Side-chain replacements in a minibinder against an Hsp20/alpha crystallin family protein from Halobacteriales

Target sequence: MDATHDADELDVSRSEHDDGWTVAVDLHPVDDDAVTVELLGDTAVVAVDTALYHTEYDVSLPAADGTASLNNGVLVVSGDA

Starting binder: SRRLRRAIRRIKERILRPIRRALMRRIDAFRRRVRRAGASGRLQAQAKQIGIQLVKAYFRLRARVLAD

A model of the two together, with the target as the first chain:
């Protein structure tokens, strides 16, 4: 099943487990250089800024104090339980 | 040229970095002050939303600075 589109805007996958949580945002084909992220408590504030458009998103997280990484158009925020 | 554009972008990012750091420090200090004052969960949520709006304003500034 192609899950590249949810709720009109972002393809978000969420997982919680005994030792932590993971939130993955599939931004493909957006270039990593076009993505900016700031973590503010339990919200990831994400901007996509390309030559064609600028868009901002609020991504809810299960908890505060996560760590964000971005690779090949996938933003991953993860944290401990 | 591609090399020059990349060099200019790196200079712009170096200028933006202290602005981002100062903003994030001020947001954190503001939210801590609201919590320490015994603010309700609703007031803490409002403080969080103000912080989110400020981050978005920084993102728009960043986009304008980096545009070329």
């Amino acid at each position: 099943m192609d899950a590249t589109h949810d709720a009109d805007e972002l393809d978000v996958s969420r997982s919680e487990h005994d030792d932590g949580w993971t939130v993955a945002v599939d931004l493909h084909p957006v270039d990593d250089d076009a993505v900016t992220v700031e973590l503010l408590g339990d919200t990831a504030v994400v901007a996509v800024d390309t030559a064609l458009y600028h868009t901002e998103y609020d991504v809810s997280l299960p908890a505060a104090d996560g760590t964000a990484s971005l690779n090949n158009g996938v933003l991953v925020v993860s944290g401990d339980a | 040229s591609r090399r020059l554009r990349r060099a200019i972008r790196r200079i712009k990012e170096r200028i933006l970095r202290p602005i981002r750091r100062a903003l994030m420090r001020r947001i954190d200090a503001f939210r801590r002050r609201v919590r320490r004052a015994g603010a309700s969960g609703r007031l803490q949520a409002q403080a969080k939303q103000i912080g989110i709006q400020l981050v978005k304003a920084y993102f728009r500034l960043r986009a304008r600075v980096l545009a070329d």

All structures and binding effects described here were computed, and none was measured in an experiment.

1. F59Y was predicted to make the binder bind worse than the starting design, which served as the first reference. F59, in the binder's second helix, lay across target strand residues T36, V37, E38, V45, V46 and A47. Tyrosine made hydrogen bonds to E38 and the H54 backbone but left V37, V45 and V46, suggesting that polar bonds were a poor trade for nonpolar packing here.

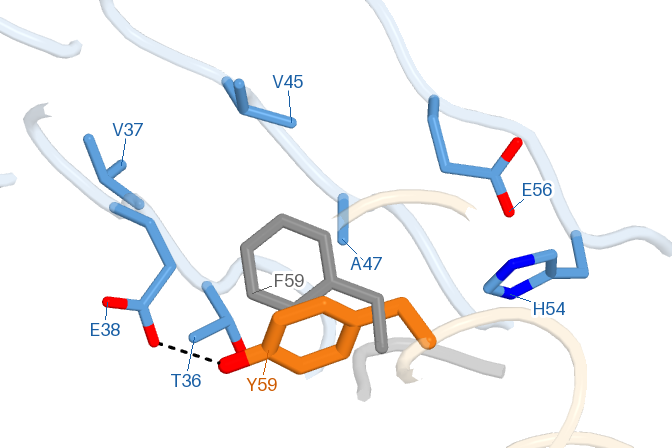
F59Y near target T36, E38, V45, A47 and H54, with the old side chain gray, the new one orange and target residues blue. These views use one predicted model apiece and draw its polar contacts as dashes; the description keeps to bonds found in a majority of the models.

2. The A63W mutant gained predicted affinity and became the reference. The small alanine, further along the second helix, had only grazed target D49 and H54. Tryptophan rested against D49, Y53 and H54 and hydrogen-bonded to the backbone of T50. Its broad ring system probably covered a loop and its flanking strands that a methyl group could hardly reach.

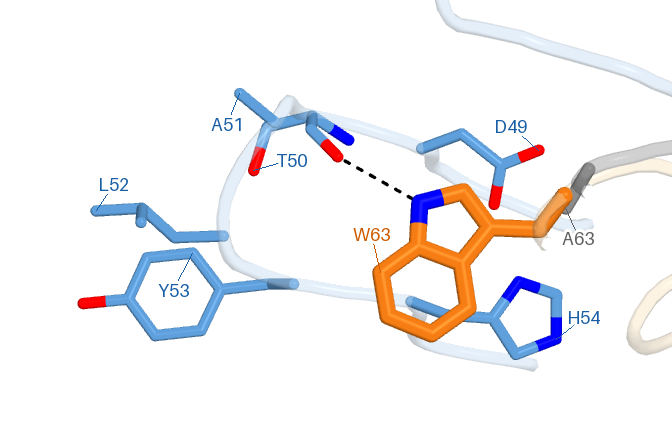
A63W with target residues D49 through H54.

3. The R62N mutant was modelled as a far weaker binder than the reference. Binder R62 had hydrogen-bonded to target T36. With asparagine, no reliable bound arrangement emerged, so the new contacts were unknown. The shorter, neutral side chain may have lacked the reach or charge needed beside this acidic target.

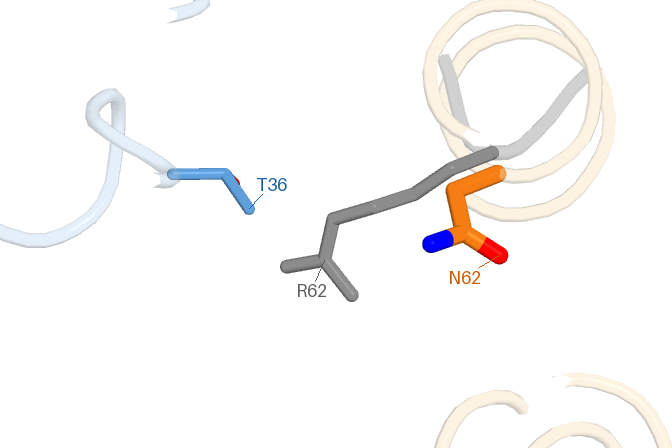
R62N with target T36.

4. In terms of predicted binding, I52K was a step backward. Isoleucine, in the second helix, had sat against target T43 and V45. Lysine touched L40 and T43 and formed a salt bridge with D58, but it left V45, and binder I27 lost hold of target L40. The added ion pair apparently did not make up for losing a compact hydrophobic side chain.

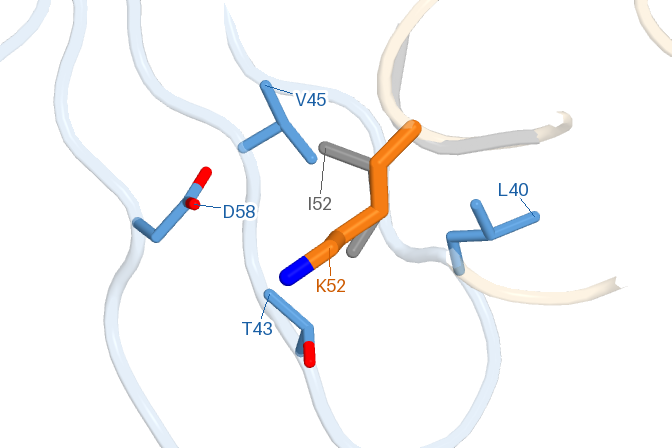
I52K with target L40, T43, V45 and D58.

5. After V55A, the modelled interface was much less stable. Binder V55 had rested on E38 and V45, on neighboring target strands. The alanine mutant could not be placed on the target with confidence. Trimming valine to a methyl group would plausibly leave a gap in the middle of the interface.

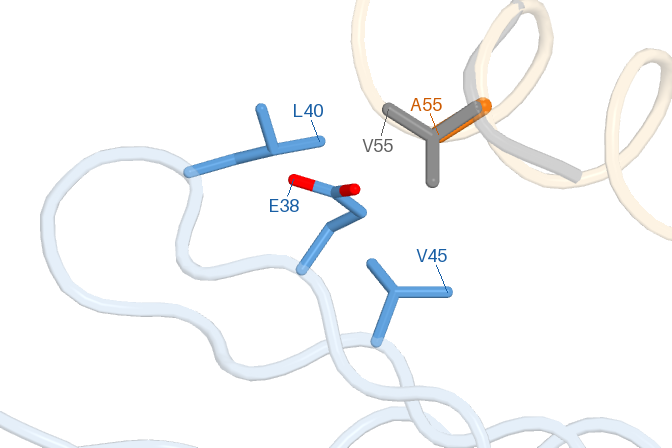
V55A with target E38, L40 and V45.

6. For F59L, the prediction was better binding, and this mutant became the reference, with W63 retained. Leucine kept phenylalanine's contacts with target T36, E38, V45 and A47 while giving up V37 and V46, and binder I52 slipped off target V45. The contacts alone did not explain the gain, though a smaller, more flexible hydrophobic group may have fitted the strands more comfortably.

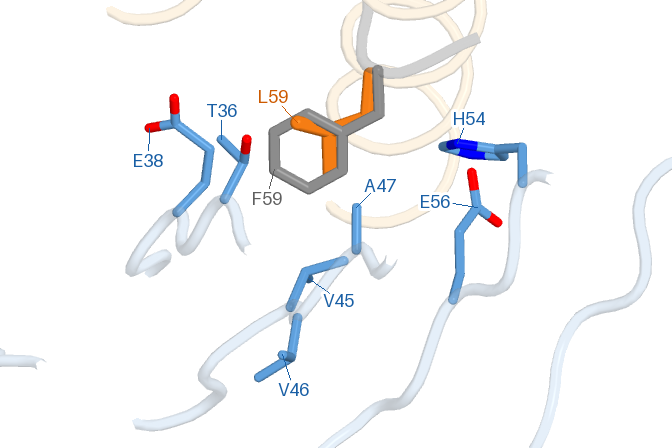
F59L with target T36, E38, V45, V46 and A47.

7. K56Q was predicted to make the binder bind far worse. Binder K56 had lain along target V45 and E56 and formed a salt bridge with D58. In the mutant, the binder adopted a different pose, with glutamine against T36 and hydrogen-bonded to the V37 backbone. The lysine's long chain and positive charge probably helped fix the helix in place.

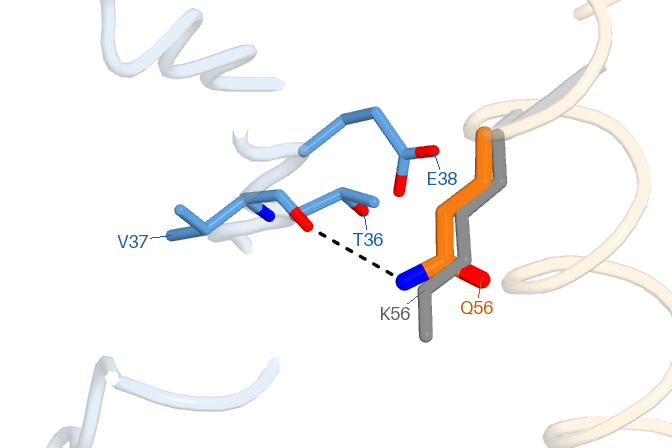
K56Q with target T36, V37 and E38, the old binder laid onto the new pose.

8. The W63A mutant lost predicted affinity. Restoring alanine removed the hydrogen bond to the target's T50 backbone and the packing against Y53, leaving only glancing contact with D49 and H54. Binder R60 also came away from target H54. The benefit of the large ring thus appeared to hold with leucine at position 59 as well.

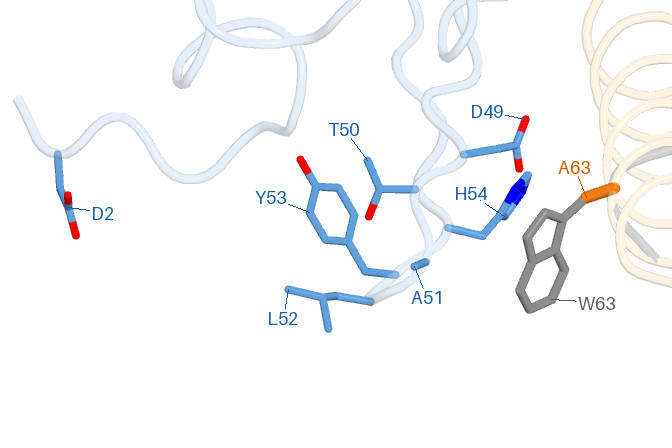
W63A with target D49, T50, Y53 and H54.

9. The I52Y mutant was computed to be a much weaker binder than the reference. Tyrosine added target L40 to isoleucine's contact with T43, and binder R60 gained a salt bridge to target D2. However, binder K48 lost its hydrogen bond to T43, and binder K56 left V45. The bulky ring seemed to unsettle its neighbors on the helix.

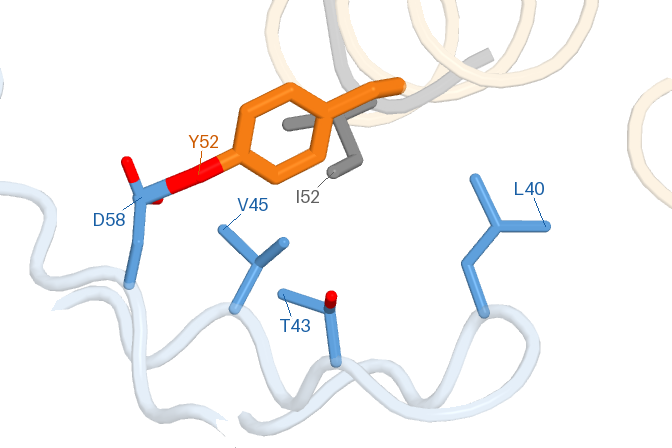
I52Y with target L40, T43, V45 and D58.

10. For modelled binding, I27M was a setback. Position 27, in the binder's first helix, touched target L40 with either side chain, so the contacts offered no explanation. Branched isoleucine may simply have presented a firmer surface to the leucine than flexible methionine did.

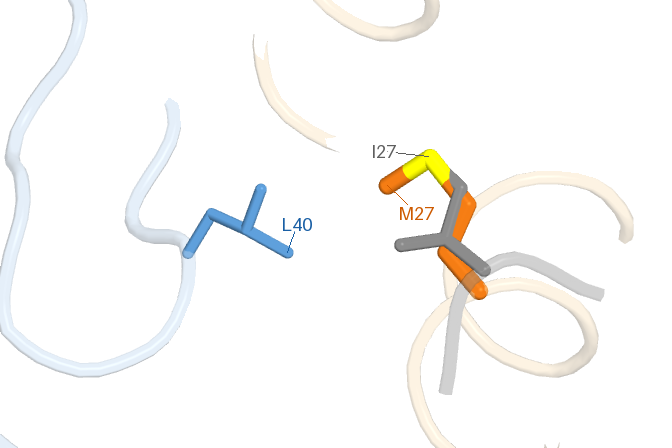
I27M with target L40.

11. The interface after L59Y was predicted to be far less stable. Tyrosine again hydrogen-bonded to target E38 and gave up leucine's contact with V45. Binder K56 also left V45, and binder R60 left H54. Binder R62 exchanged its bond to T36 for a salt bridge with D49, while binder R31 bonded to the L40 backbone. These new polar links apparently could not offset the disrupted packing.

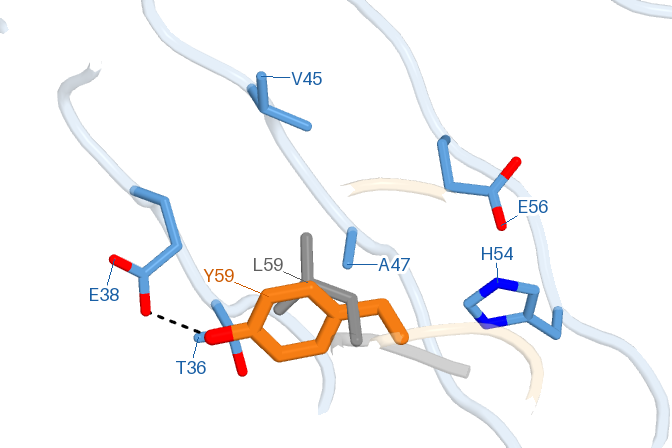
L59Y with target T36, E38, V45 and A47.

12. For R60W, the prediction was about the same binding, and the reference kept its arginine. Binder R60 had leaned on target H54 and formed a salt bridge with target E56. Tryptophan stayed on H54 and replaced the bridge with packing and a hydrogen bond to D2, near the target's N-terminus. The two sets of interactions may have been of similar value.

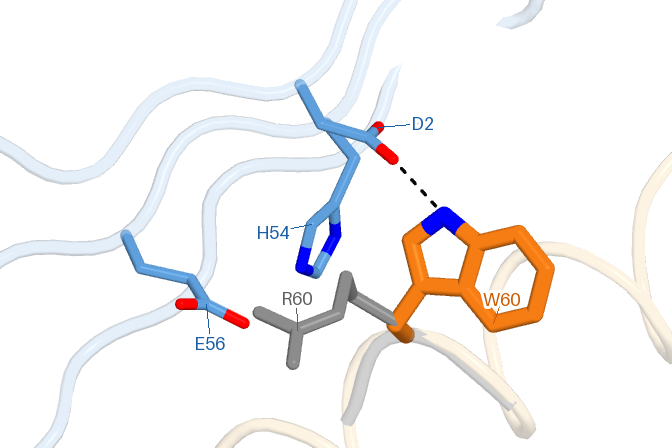
R60W with target D2, H54 and E56.

13. V55I was predicted to make the binder bind better, and it joined L59 and W63 in the reference. Isoleucine preserved valine's contacts with target E38 and V45 and also reached L40, against which binder R31 now settled too. The extra carbon probably filled space between the strands, consistent with the large loss when alanine shortened this side chain.

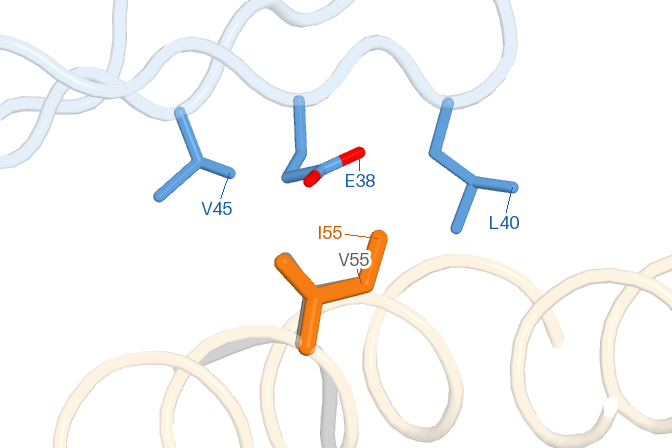
V55I with target E38, L40 and V45.

14. The W63Y mutant roughly kept its predicted affinity and was not carried forward. Like tryptophan, tyrosine lay against target D49, Y53 and H54 and hydrogen-bonded to the T50 backbone. It also bonded to Y53, with no clear benefit. Either aromatic side chain, each carrying a hydrogen-bond donor, seemed to suit this loop.

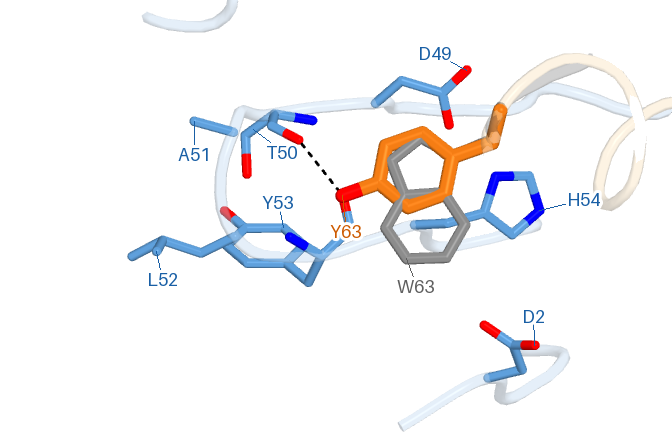
W63Y with target D49, T50, Y53 and H54.

15. The I52A mutant was modelled as a far weaker binder than the reference. Isoleucine had rested on target T43, whereas alanine merely brushed T36 in a changed binding pose. Together with the lysine and tyrosine mutants, this suggested that binder position 52 needed a medium-sized hydrophobic side chain to seat the helix.

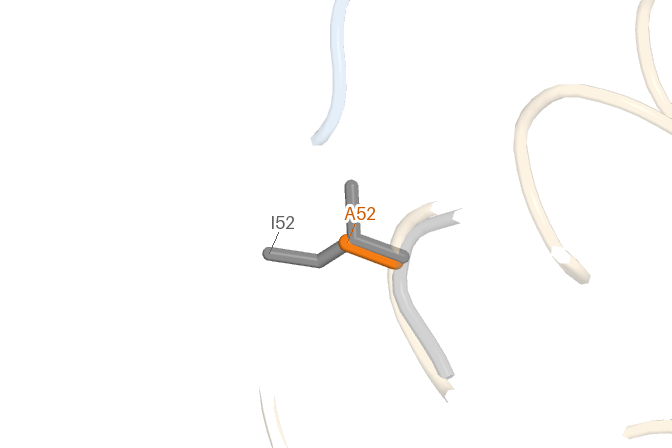
I52A with the old binder laid onto the new pose and no target residue near enough to be drawn.

16. In predicted binding, L59Q fell short of the reference. Glutamine stayed against target A47 and hydrogen-bonded to the V45 backbone, but it lost leucine's packing on T36, E38 and V45. Binder I52 regained contact with V45, which did not rescue the mutant. Since glutamine is close to leucine in size, its polarity was the likely drawback.

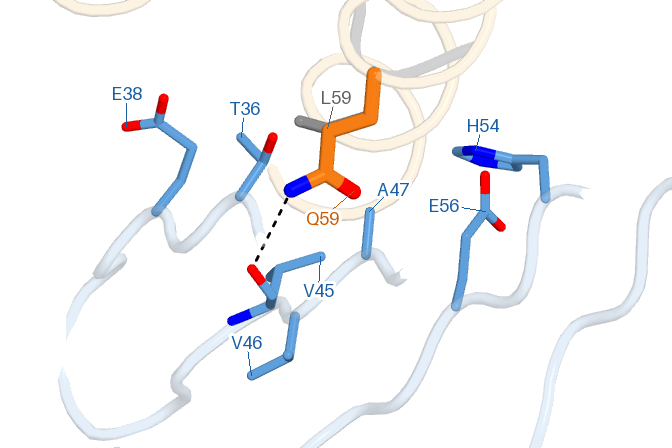
L59Q with target T36, E38, V45 and A47.

17. After K48Q, the modelled interface was about as stable as before, and lysine was retained. Binder K48, in the second helix, had formed a salt bridge with target loop residue D42 and a hydrogen bond with T43. Glutamine hydrogen-bonded to both and to the L40 backbone. A neutral polar group thus seemed able to stand in for the charge at this turn.

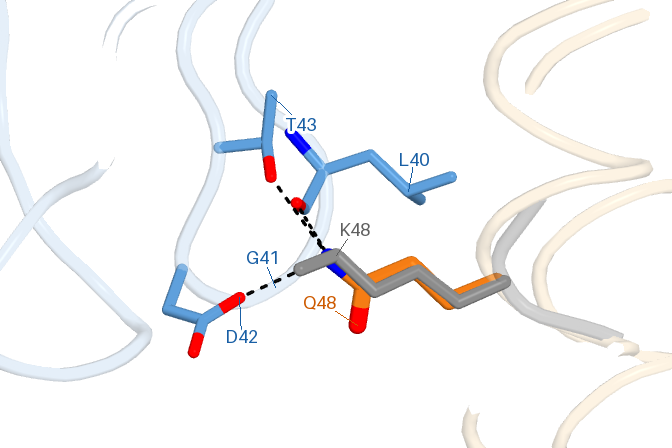
K48Q with target L40, G41, D42 and T43.

18. For L59W, the prediction was much worse binding. Tryptophan covered all of leucine's partners and added target V46, while binder M24, K48 and I52 picked up packing on target E38, L40 and V45, respectively. However, binder I55 left V45, binder R20 lost its packing on E38, and binder R62 lost its bond to T36. The large ring probably forced the helices into a poorer fit despite its broad coverage.

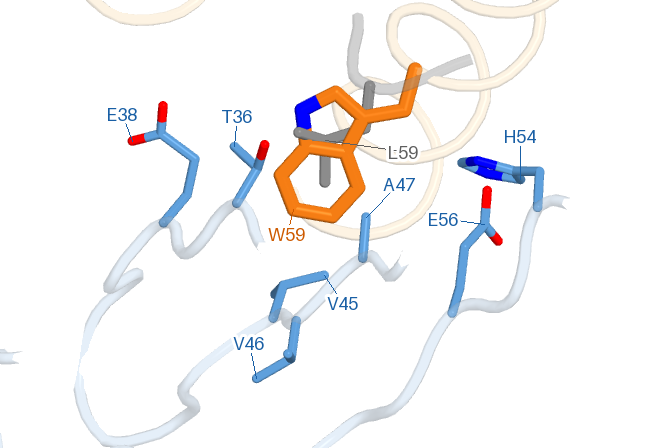
L59W with target T36, E38, V45, V46 and A47.

19. R64M was predicted to leave binding about unchanged and was not adopted. Binder R64, near the end of the second helix, had formed a salt bridge with target D2. Methionine made no lasting contact, and the bridge from binder R60 to target E56 also disappeared. These peripheral ion pairs apparently contributed little, perhaps because they were exposed to water.

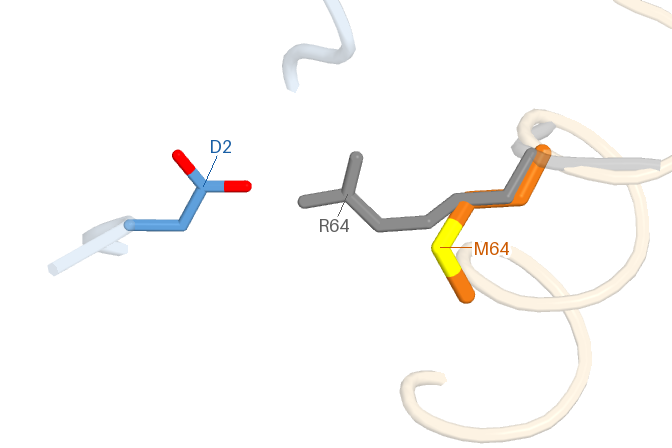
R64M with target D2.

The best design was mutant 13, which carried V55I, F59L and A63W. It had a confidently modelled interface and was predicted to bind far better than the starting binder.

Final binder: SRRLRRAIRRIKERILRPIRRALMRRIDAFRRRVRRAGASGRLQAQAKQIGIQLIKAYLRLRWRVLAD

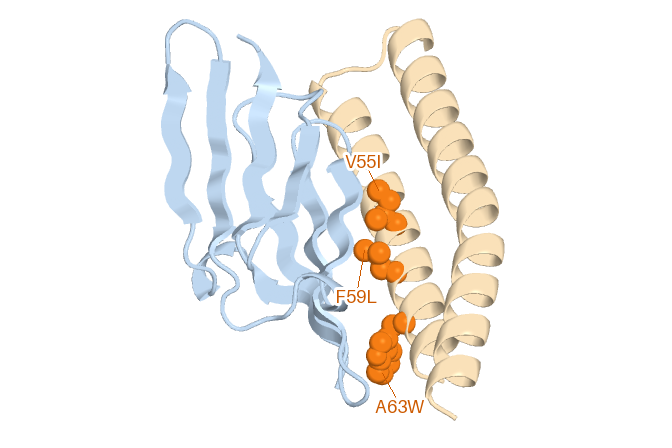
The whole final complex, with the target pale blue, the binder pale orange and the side chains that differ from the start as orange spheres.

Against this target, the predictions favored a row of medium-sized aliphatic side chains along the binder's second helix: isoleucine at 52 on target T43, isoleucine at 55 on E38, L40 and V45, and leucine at 59 on T36, E38, V45 and A47. From the first helix, isoleucine at 27 was preferred to methionine against target L40. At binder position 63, the models favored tryptophan or tyrosine, covering target D49, Y53 and H54 and bonding to the T50 backbone.

The predictions also favored keeping binder K56, paired with target D58, and binder R62, bonded to target T36, although only one alternative was tried for each. Binder positions 48, 60 and 64 each tolerated an uncharged replacement. The changes to avoid, by these models, were alanine at 52, 55 or 63, lysine or tyrosine at 52, and aromatic or polar side chains at 59. At 52 and 59, new hydrogen bonds or salt bridges did not compensate for the loss of a well-fitted hydrophobic group.